# Swaps in a nanobody against an Hsp90 activator homologue

A lone loop methionine sat among the helix and strand residues of this site. The target was an Activator of Hsp90 ATPase homologue 1/2-like C-terminal domain-containing protein from Gammaproteobacteria.

Target: MVSEQLSMFEGQSQNPAPTDKPSTIYLTKTVNASNQKVFDQWLMPVFIGEWMFGPKVQQEQVVSLENKVRKGGEFAFKVIRKGTEIEHSGEYIELDVPNKLVFSWSDSLHRSSKSRVTALFQEANNKTRLKIIIKLDPKLYNEKDSLKNQWSARCSALAAKFK

Starting nanobody: QVQLVESGGGMVQPGGSLRLSCAASGFTFSDYFMAWVRRAPGKGPEWVSTISGRGKGPYYADSVKGRFTISRDNAKNTLYLQMNSLKPEDTALYYCARINDTSYRPGQLPFDYWGQGTQVTVSS

Computed backbone of the complex, before any changes:
């Protein structure tokens, strides 16, 4: 006669919802050019198309790049990634040419989310130390590693323009 | 109305020099990146050089580095290209162009306005 066993999982709580804590990405890249030359790569839409969305980043194809680089100016970068059109958009918050650029960043996959990107351009010894600081929207916590990899690839592509 | 007018072309022997000018009007010249673009006979346009609005960060195609110098005089609204050590391969119609600083689409040249061009011919 097999005894009955009761299996009780008392105290098993629901997993708490992921906390909405701040999430920040930090990247640093040395670029073999003056800070003005590195900053210029962020000003012209054609340059942005070469390094930010090139084949070495996520094999994205540029559809259109609109860019008004001034305080309060907006940008909209449309690309195709794996057959899906994605729009990256935002607004320029600070411009301290050629030292600092601050902008908001959203994409069409996460339209209610808005992150803040700071780019710092610190020149020494005829090179630029590029620092990227991204304060992620709390809703993007699970995307941190993917976004860091994307921005790291972008910074590497930018640096590769200046062997 | 935006106007770009090139001048200074001509015929020179190999090893010679020319200085091209481009008079700009109808816009705030110092706000724009400017470029030189050339078109050799039977060929498409080739970017030569670019300069920022404040005259910093000049950029050159590899084929002209060390021989050509781009410059600008914002008080005179004029763009320049000093061409030294000219070669037969430099023979082309040279255009002054304004870089589009607000939009880009693949398959389009990144310039929103062009001059009429000035002919440079390098031959014996």
């Amino acid at each position: 006669m097999v005894s009955e066993q009761l299996s009780m999982f008392e105290g098993q709580s629901q997993n708490p919802a992921p906390t909405d804590k701040p999430s920040t990405i930090y990247l640093t890249k040395t670029v073999n050019a003056s800070n003005q030359k590195v900053f210029d790569q962020w000003l012209m839409p054609v340059f942005i198309g070469e390094w930010m969305f090139g084949p070495k980043v996520q094999q994205e194809q540029v559809v259109s790049l609109e860019n008004k680089v001034r305080k309060g100016g907006e940008f909209a970068f449309k690309v195709i990634r794996k057959g899906t059109e994605i729009e990256h958009s935002g607004e320029y918050i600070e411009l301290d040419v050629p030292n600092k650029l601050v902008f908001s960043w959203s994409d069409s996959l996460h339209r209610s989310s808005k992150s803040r990107v700071t780019a710092l351009f610190q020149e020494a010894n005829n090179k630029t130390r590029l620092k990227i600081i991204i304060k992620l929207d709390p809703k993007l916590y699970n995307e941190k590693d993917s976004l860091k990899n994307q921005w790291s690839a972008r910074c590497s592509a930018l640096a590769a323009k200046f062997k | 109305q935006v106007q770009l007018v090139e001048s200074g072309g001509g015929m020179v022997q190999p090893g010679g020099s020319l200085r091209l000018s481009c008079a700009a009007s109808g816009f705030t010249f110092s706000d724009y990146f400017m470029a030189w673009v050339r078109r050799a006979p039977g060929k498409g346009p080739e970017w030569v050089s670019t300069i920022s609005g404040r005259g910093k960060g000049p950029y050159y195609a590899d084929s002209v580095k060390g021989r050509f110098t781009i410059s600008r005089d914002n008080a005179k609204n004029t763009l320049y290209l000093q061409m030294n050590s000219l070669k037969p391969e430099d023979t082309a119609l040279y255009y002054c162009a304004r870089i589009n600083d607000t939009s880009y689409r693949p398959g389009q040249l990144p310039f929103d306005y062009w001059g009429q061009g000035t002919q440079v011919t390098v031959s014996s």

All structures and effects came from comparing computed models, not from measurements. Numbering is sequential along each chain rather than by an antibody scheme. Every swap was in the binder, and each design was compared with the template, meaning the best design so far.

## Glycine 55 to serine, aspartate 101 to glutamine

The Ser55/Gln101 variant showed improved predicted binding and became the template. In CDR2, where glycine had made no steady contact, serine met target Gln36 and hydrogen-bonded to target Asp40. In CDR3, glutamine gave up the aspartate's packing against target Met44. Either the new bond or the removal of a charge beside methionine may have helped.

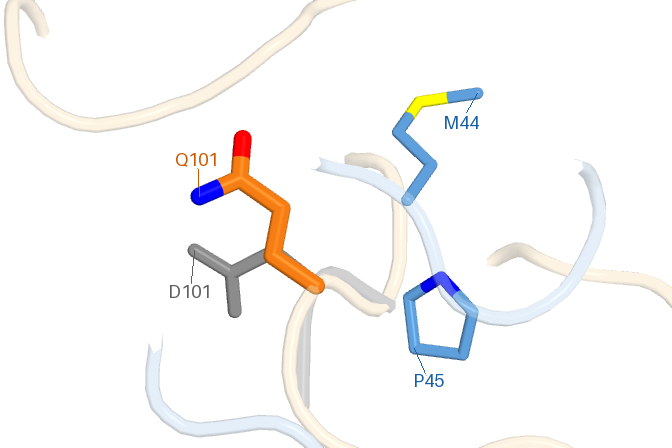
Aspartate 101 to glutamine, with the old side chain gray, the new one orange, and target Met44 and Pro45 blue. The close-ups each come from a single predicted structure, whose polar contacts are dashed; only those that persist from model to model count as bonds in the text.

## Phenylalanine 33 to tryptophan, serine 55 to proline

Flag on Trp33/Pro55: a possible no-op for predicted affinity, so the template stayed. In CDR1, tryptophan kept target Asp40 and Met44 but traded Leu43 for Phe47. Proline lost both serine contacts, while binder Gln101 reached target Met44. Gains and losses may have cancelled.

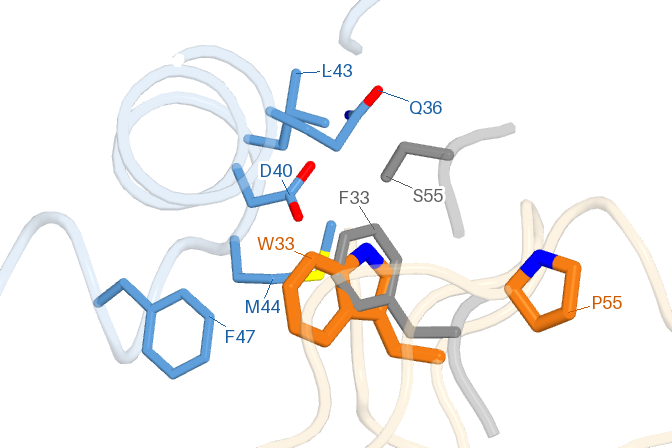
Phenylalanine 33 to tryptophan and serine 55 to proline, with target Gln36, Asp40, Leu43, Met44 and Phe47.

## Glycine 57 to proline, serine 103 to threonine

So, Pro57/Thr103 versus the template: they were predicted to bind about equally, and neither swap was kept. Both old residues had only grazed the target. Proline rested against target Lys37 and threonine hydrogen-bonded to target Glu66, yet the added contacts brought no clear benefit.

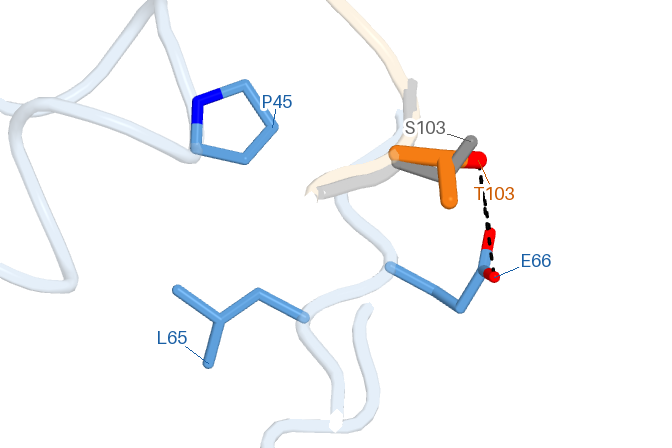
Serine 103 to threonine, with target Pro45, Leu65 and Glu66.

## Arginine 54 to lysine, tyrosine 104 to arginine

The Lys54/Arg104 variant showed greatly reduced predicted binding and could not be placed reliably. Binder Arg54 had lacked steady contacts, whereas Tyr104 had covered target Pro45, Val46 and Leu65 and bonded to the Leu65 backbone. Putting a charge on that nonpolar patch was the likelier problem.

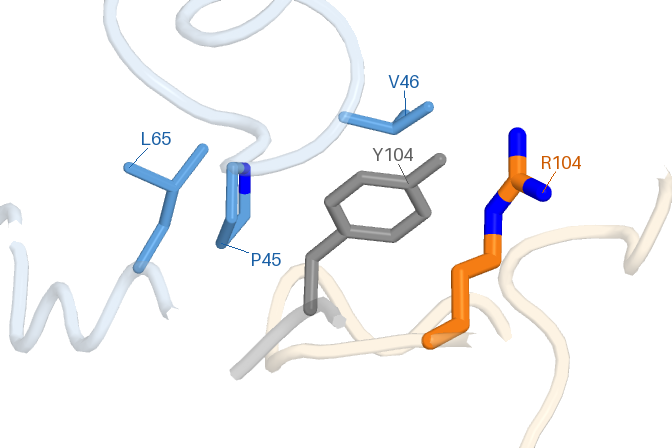
Tyrosine 104 to arginine, overlaid on the earlier pose, with target Pro45, Val46 and Leu65.

## Glycine 57 to asparagine, glutamine 101 to proline

Flag on Asn57/Pro101: a predicted affinity gain, and both swaps entered the template. Replacing marginal contacts, asparagine leaned on target Lys37 and hydrogen-bonded to Asp40, while proline settled against target Met44. An amide suits a carboxylate and a nonpolar ring suits methionine, so either could have contributed.

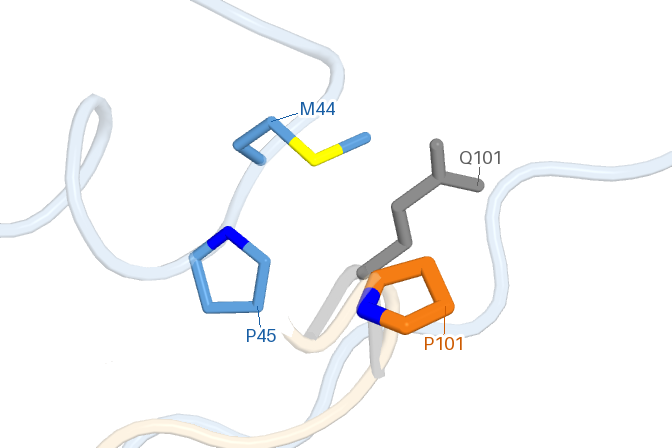
Glutamine 101 to proline, with target Met44 and Pro45.

## Phenylalanine 33 to isoleucine, tyrosine 104 to aspartate

Against the template, Ile33/Asp104 was predicted to bind far more weakly. No dependable complex emerged. Binder Phe33 had spanned target Asp40, Leu43, Met44 and Phe47, and binder Tyr104 the neighbouring patch, so losing both rings probably removed much of the hydrophobic fit.

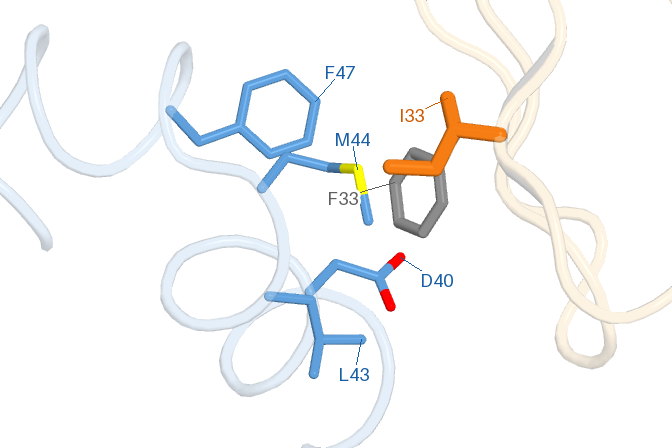
Phenylalanine 33 to isoleucine, overlaid on the earlier pose, with target Asp40, Leu43, Met44 and Phe47.

## Phenylalanine 33 to tyrosine, proline 110 to glutamate

The Tyr33/Glu110 variant showed sharply reduced modelled binding, with no trustworthy placement. Tyrosine added a hydroxyl to a well-packed ring, and glutamate put a charge where the CDR3 proline had met target Val46. Burying either polar group could have been costly.

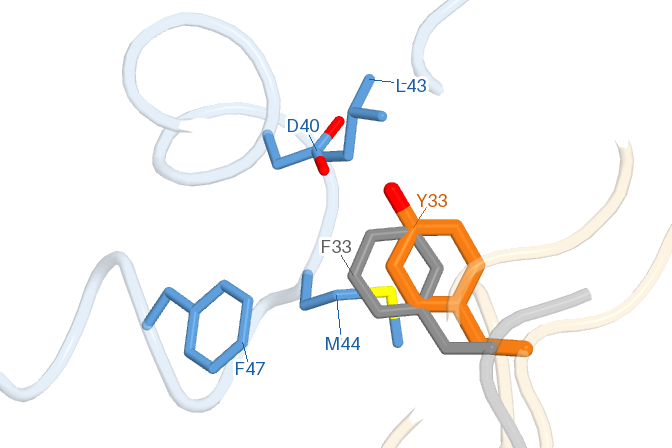
Phenylalanine 33 to tyrosine, with target Asp40, Leu43, Met44 and Phe47.

## Serine 55 to threonine, proline 101 to tyrosine

Flag on Thr55/Tyr101: a large predicted affinity loss. Threonine kept serine's contact with target Gln36, but tyrosine only brushed target Met44, where proline had packed. Contacts with target Gln41, Phe47 and Glu66 also disappeared elsewhere, suggesting that the bulky ring disturbed the fit.

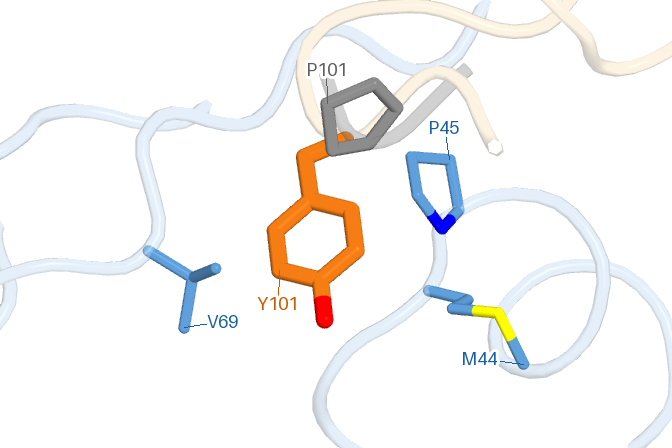
Proline 101 to tyrosine, with target Met44, Pro45 and Val69.

## Proline 58 to glutamate, threonine 102 to methionine

So, Glu58/Met102 versus the template: predicted binding was about level, and the template stayed. Binder position 58 still skimmed target Lys37, and 102 kept its backbone hydrogen bond to target Asn67, which needs no particular side chain. Some contacts elsewhere lapsed without evident cost.

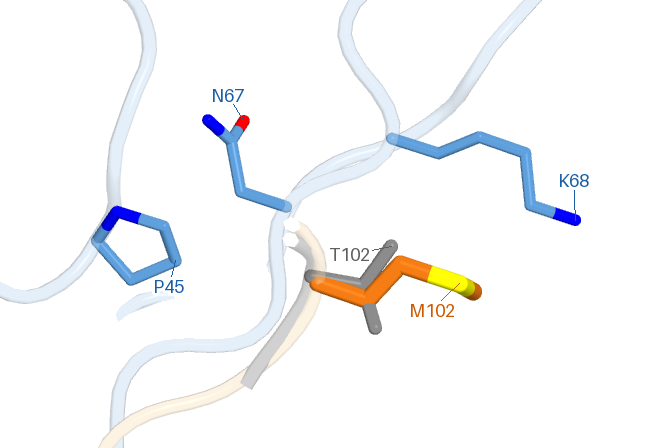
Threonine 102 to methionine, with target Pro45, Asn67 and Lys68.

## Threonine 102 to serine, proline 106 to tryptophan

The Ser102/Trp106 variant showed much weaker predicted binding. Serine preserved the backbone bond to target Asn67. Tryptophan exchanged proline's contact with target Val62 for packing against Gln61 and a backbone bond to Val63. The contacts did not readily explain the drop, though proline may have helped shape CDR3.

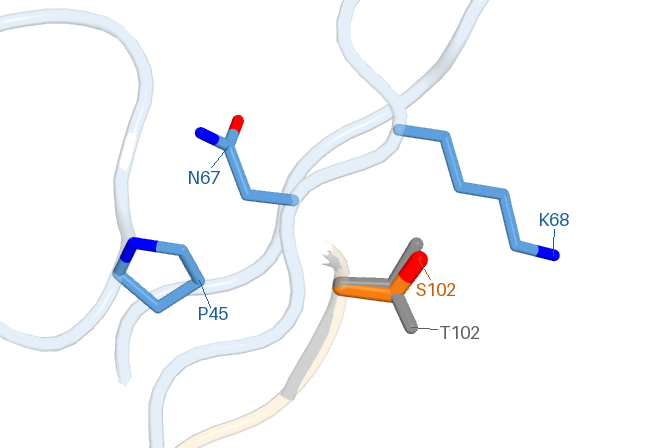
Threonine 102 to serine, with target Pro45, Asn67 and Lys68.

## Proline 58 to glutamine, isoleucine 99 to methionine

Flag on Gln58/Met99: a predicted affinity gain, making this the template. Position 58 remained peripheral. In CDR3, methionine kept isoleucine's contact with target Met44 and also reached Phe47. That longer nonpolar reach plausibly helped, although neither swap was tested alone.

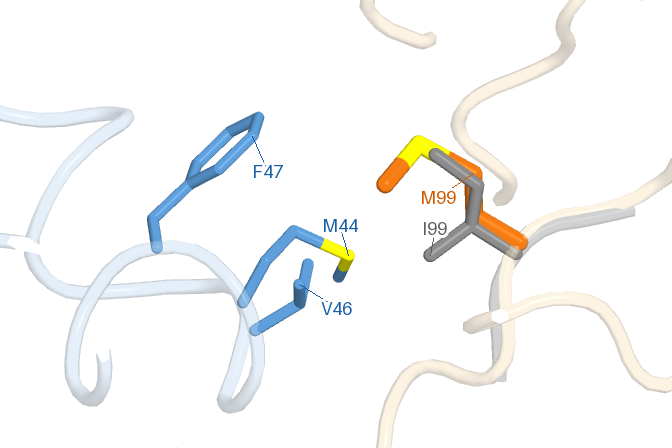
Isoleucine 99 to methionine, with target Met44, Val46 and Phe47.

## Phenylalanine 33 to isoleucine, proline 110 to asparagine

Compared with the template, Ile33/Asn110 was expected to bind far more weakly. Isoleucine held target Met44 but lost Asp40, Leu43 and Phe47, while asparagine lost proline's contact with target Val46. Binder Tyr59 also lost its bond to target Asp40. New contacts elsewhere apparently could not compensate.

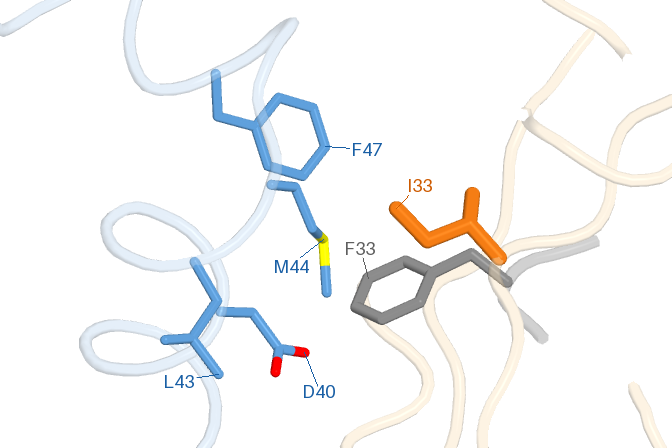
Phenylalanine 33 to isoleucine, with target Asp40, Leu43, Met44 and Phe47.

## Asparagine 57 to tyrosine, proline 101 to arginine

The Tyr57/Arg101 variant showed greatly reduced computed binding. Tyrosine kept target Lys37 and arginine lay against target Met44, but binder positions 57 and 59 both lost their hydrogen bonds to target Asp40. The larger side chains may have disrupted that polar network.

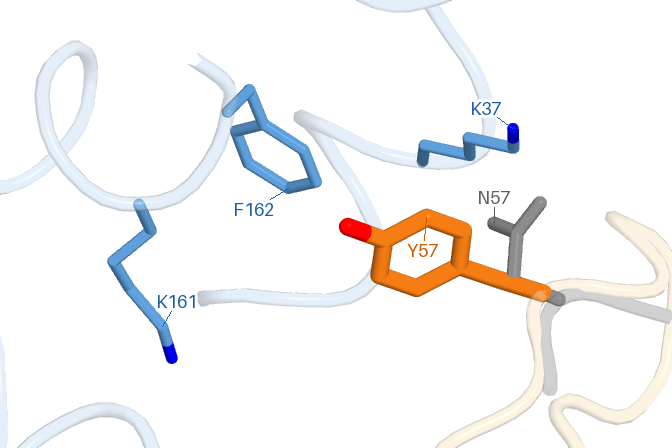
Asparagine 57 to tyrosine, with the old binder overlaid on the new pose, and target Lys37, Lys161 and Phe162.

## Phenylalanine 33 to tryptophan, phenylalanine 111 to alanine

Flag on Trp33/Ala111: a predicted affinity loss. Tryptophan retained phenylalanine's partners, and position 111 had no steady target contact before or after. However, binder Met99 lost target Phe47. Tryptophan may have crowded it, or binder Phe111 may have supported CDR3 from within.

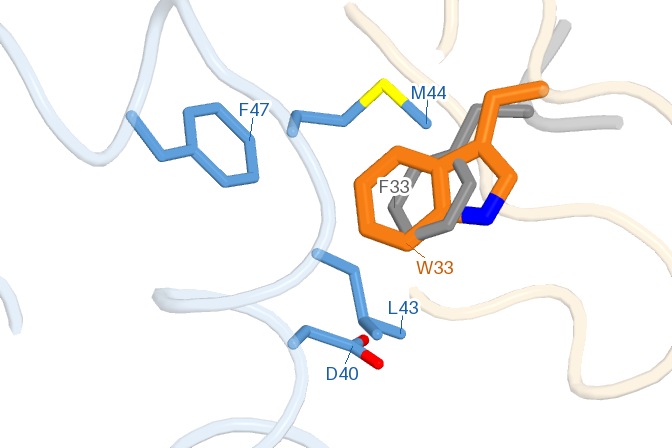
Phenylalanine 33 to tryptophan, with target Asp40, Leu43, Met44 and Phe47.

## Asparagine 57 to lysine, tyrosine 104 to isoleucine

So, Lys57/Ile104 versus the template: far weaker predicted binding, with no reliable pose. The swaps removed an amide bonded to target Asp40 and a ring covering target Pro45 and Val46. The new lysine may also have been repelled by target Lys37.

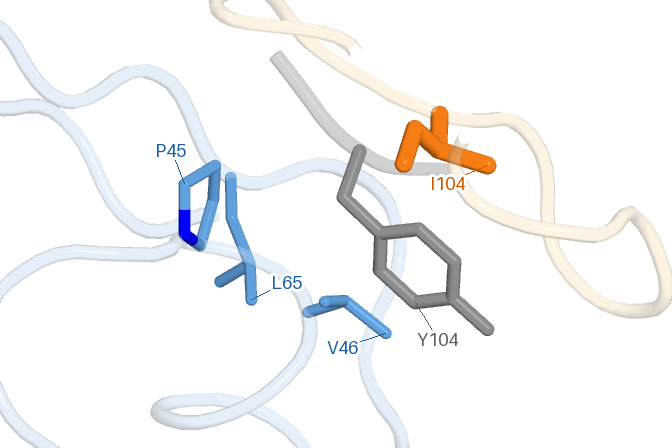
Tyrosine 104 to isoleucine, overlaid on the earlier pose, with target Pro45, Val46 and Leu65.

## Asparagine 57 to serine, tyrosine 104 to valine

The Ser57/Val104 variant showed reduced predicted binding. Serine kept the bond to target Asp40 but lost Gln36. Valine kept the backbone bond and touched target Pro45 and Leu65, but missed Val46. The smaller residues seemed to preserve the arrangement while filling it less well.

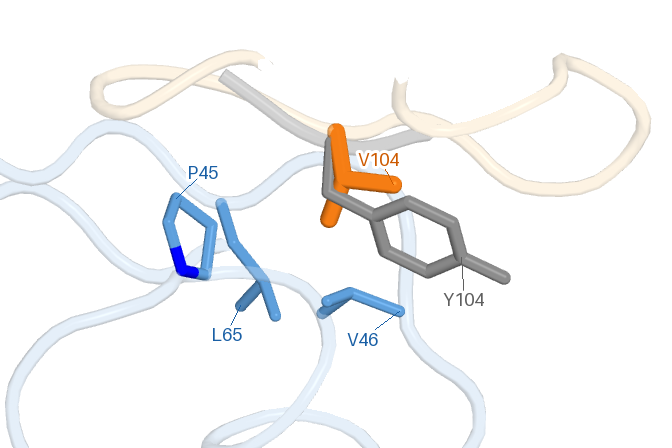
Tyrosine 104 to valine, with target Pro45, Val46 and Leu65.

## The final design and what this target wants

The best design combined glycine 55 to serine, glycine 57 to asparagine, proline 58 to glutamine, isoleucine 99 to methionine and aspartate 101 to proline. Its interface was confidently modelled, and its predicted binding was far better than the start's.

Final nanobody: QVQLVESGGGMVQPGGSLRLSCAASGFTFSDYFMAWVRRAPGKGPEWVSTISGRSKNQYYADSVKGRFTISRDNAKNTLYLQMNSLKPEDTALYYCARMNPTSYRPGQLPFDYWGQGTQVTVSS

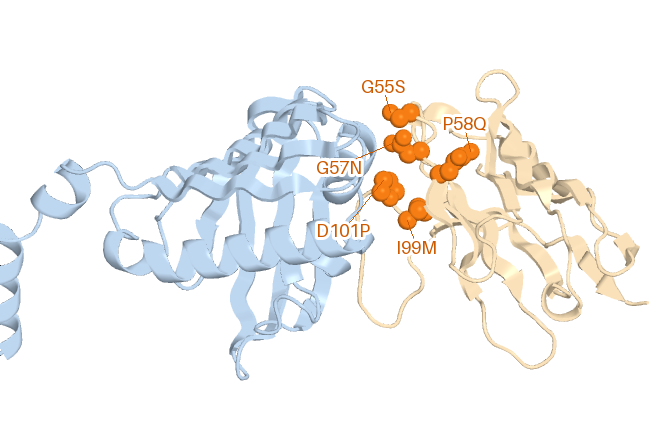
The final complex, with the target pale blue, the binder pale orange and side chains differing from the start as orange spheres.

Because swaps came in pairs, preferences at single positions remained inferences. The predictions favored nonpolar cover over target Leu43 through Phe47: aromatic rings at binder Phe33 and Tyr104, a flexible Met99, and compact prolines at 101 and 110. They also favored hydrogen-bond donors facing target Asp40, supplied by binder Asn57 and Tyr59.

Along the target strand, the favored arrangement paired the backbones of binder 102 and 104 with target Asn67 and Leu65, and set binder Pro106 against target Val62. Binder positions 58, 102 and 103 appeared more forgiving.

The predictions disfavored designs with charges at binder 104 or 110, bulky residues at 57, 101 or 106, or no aromatic ring at 33, 104 or 111.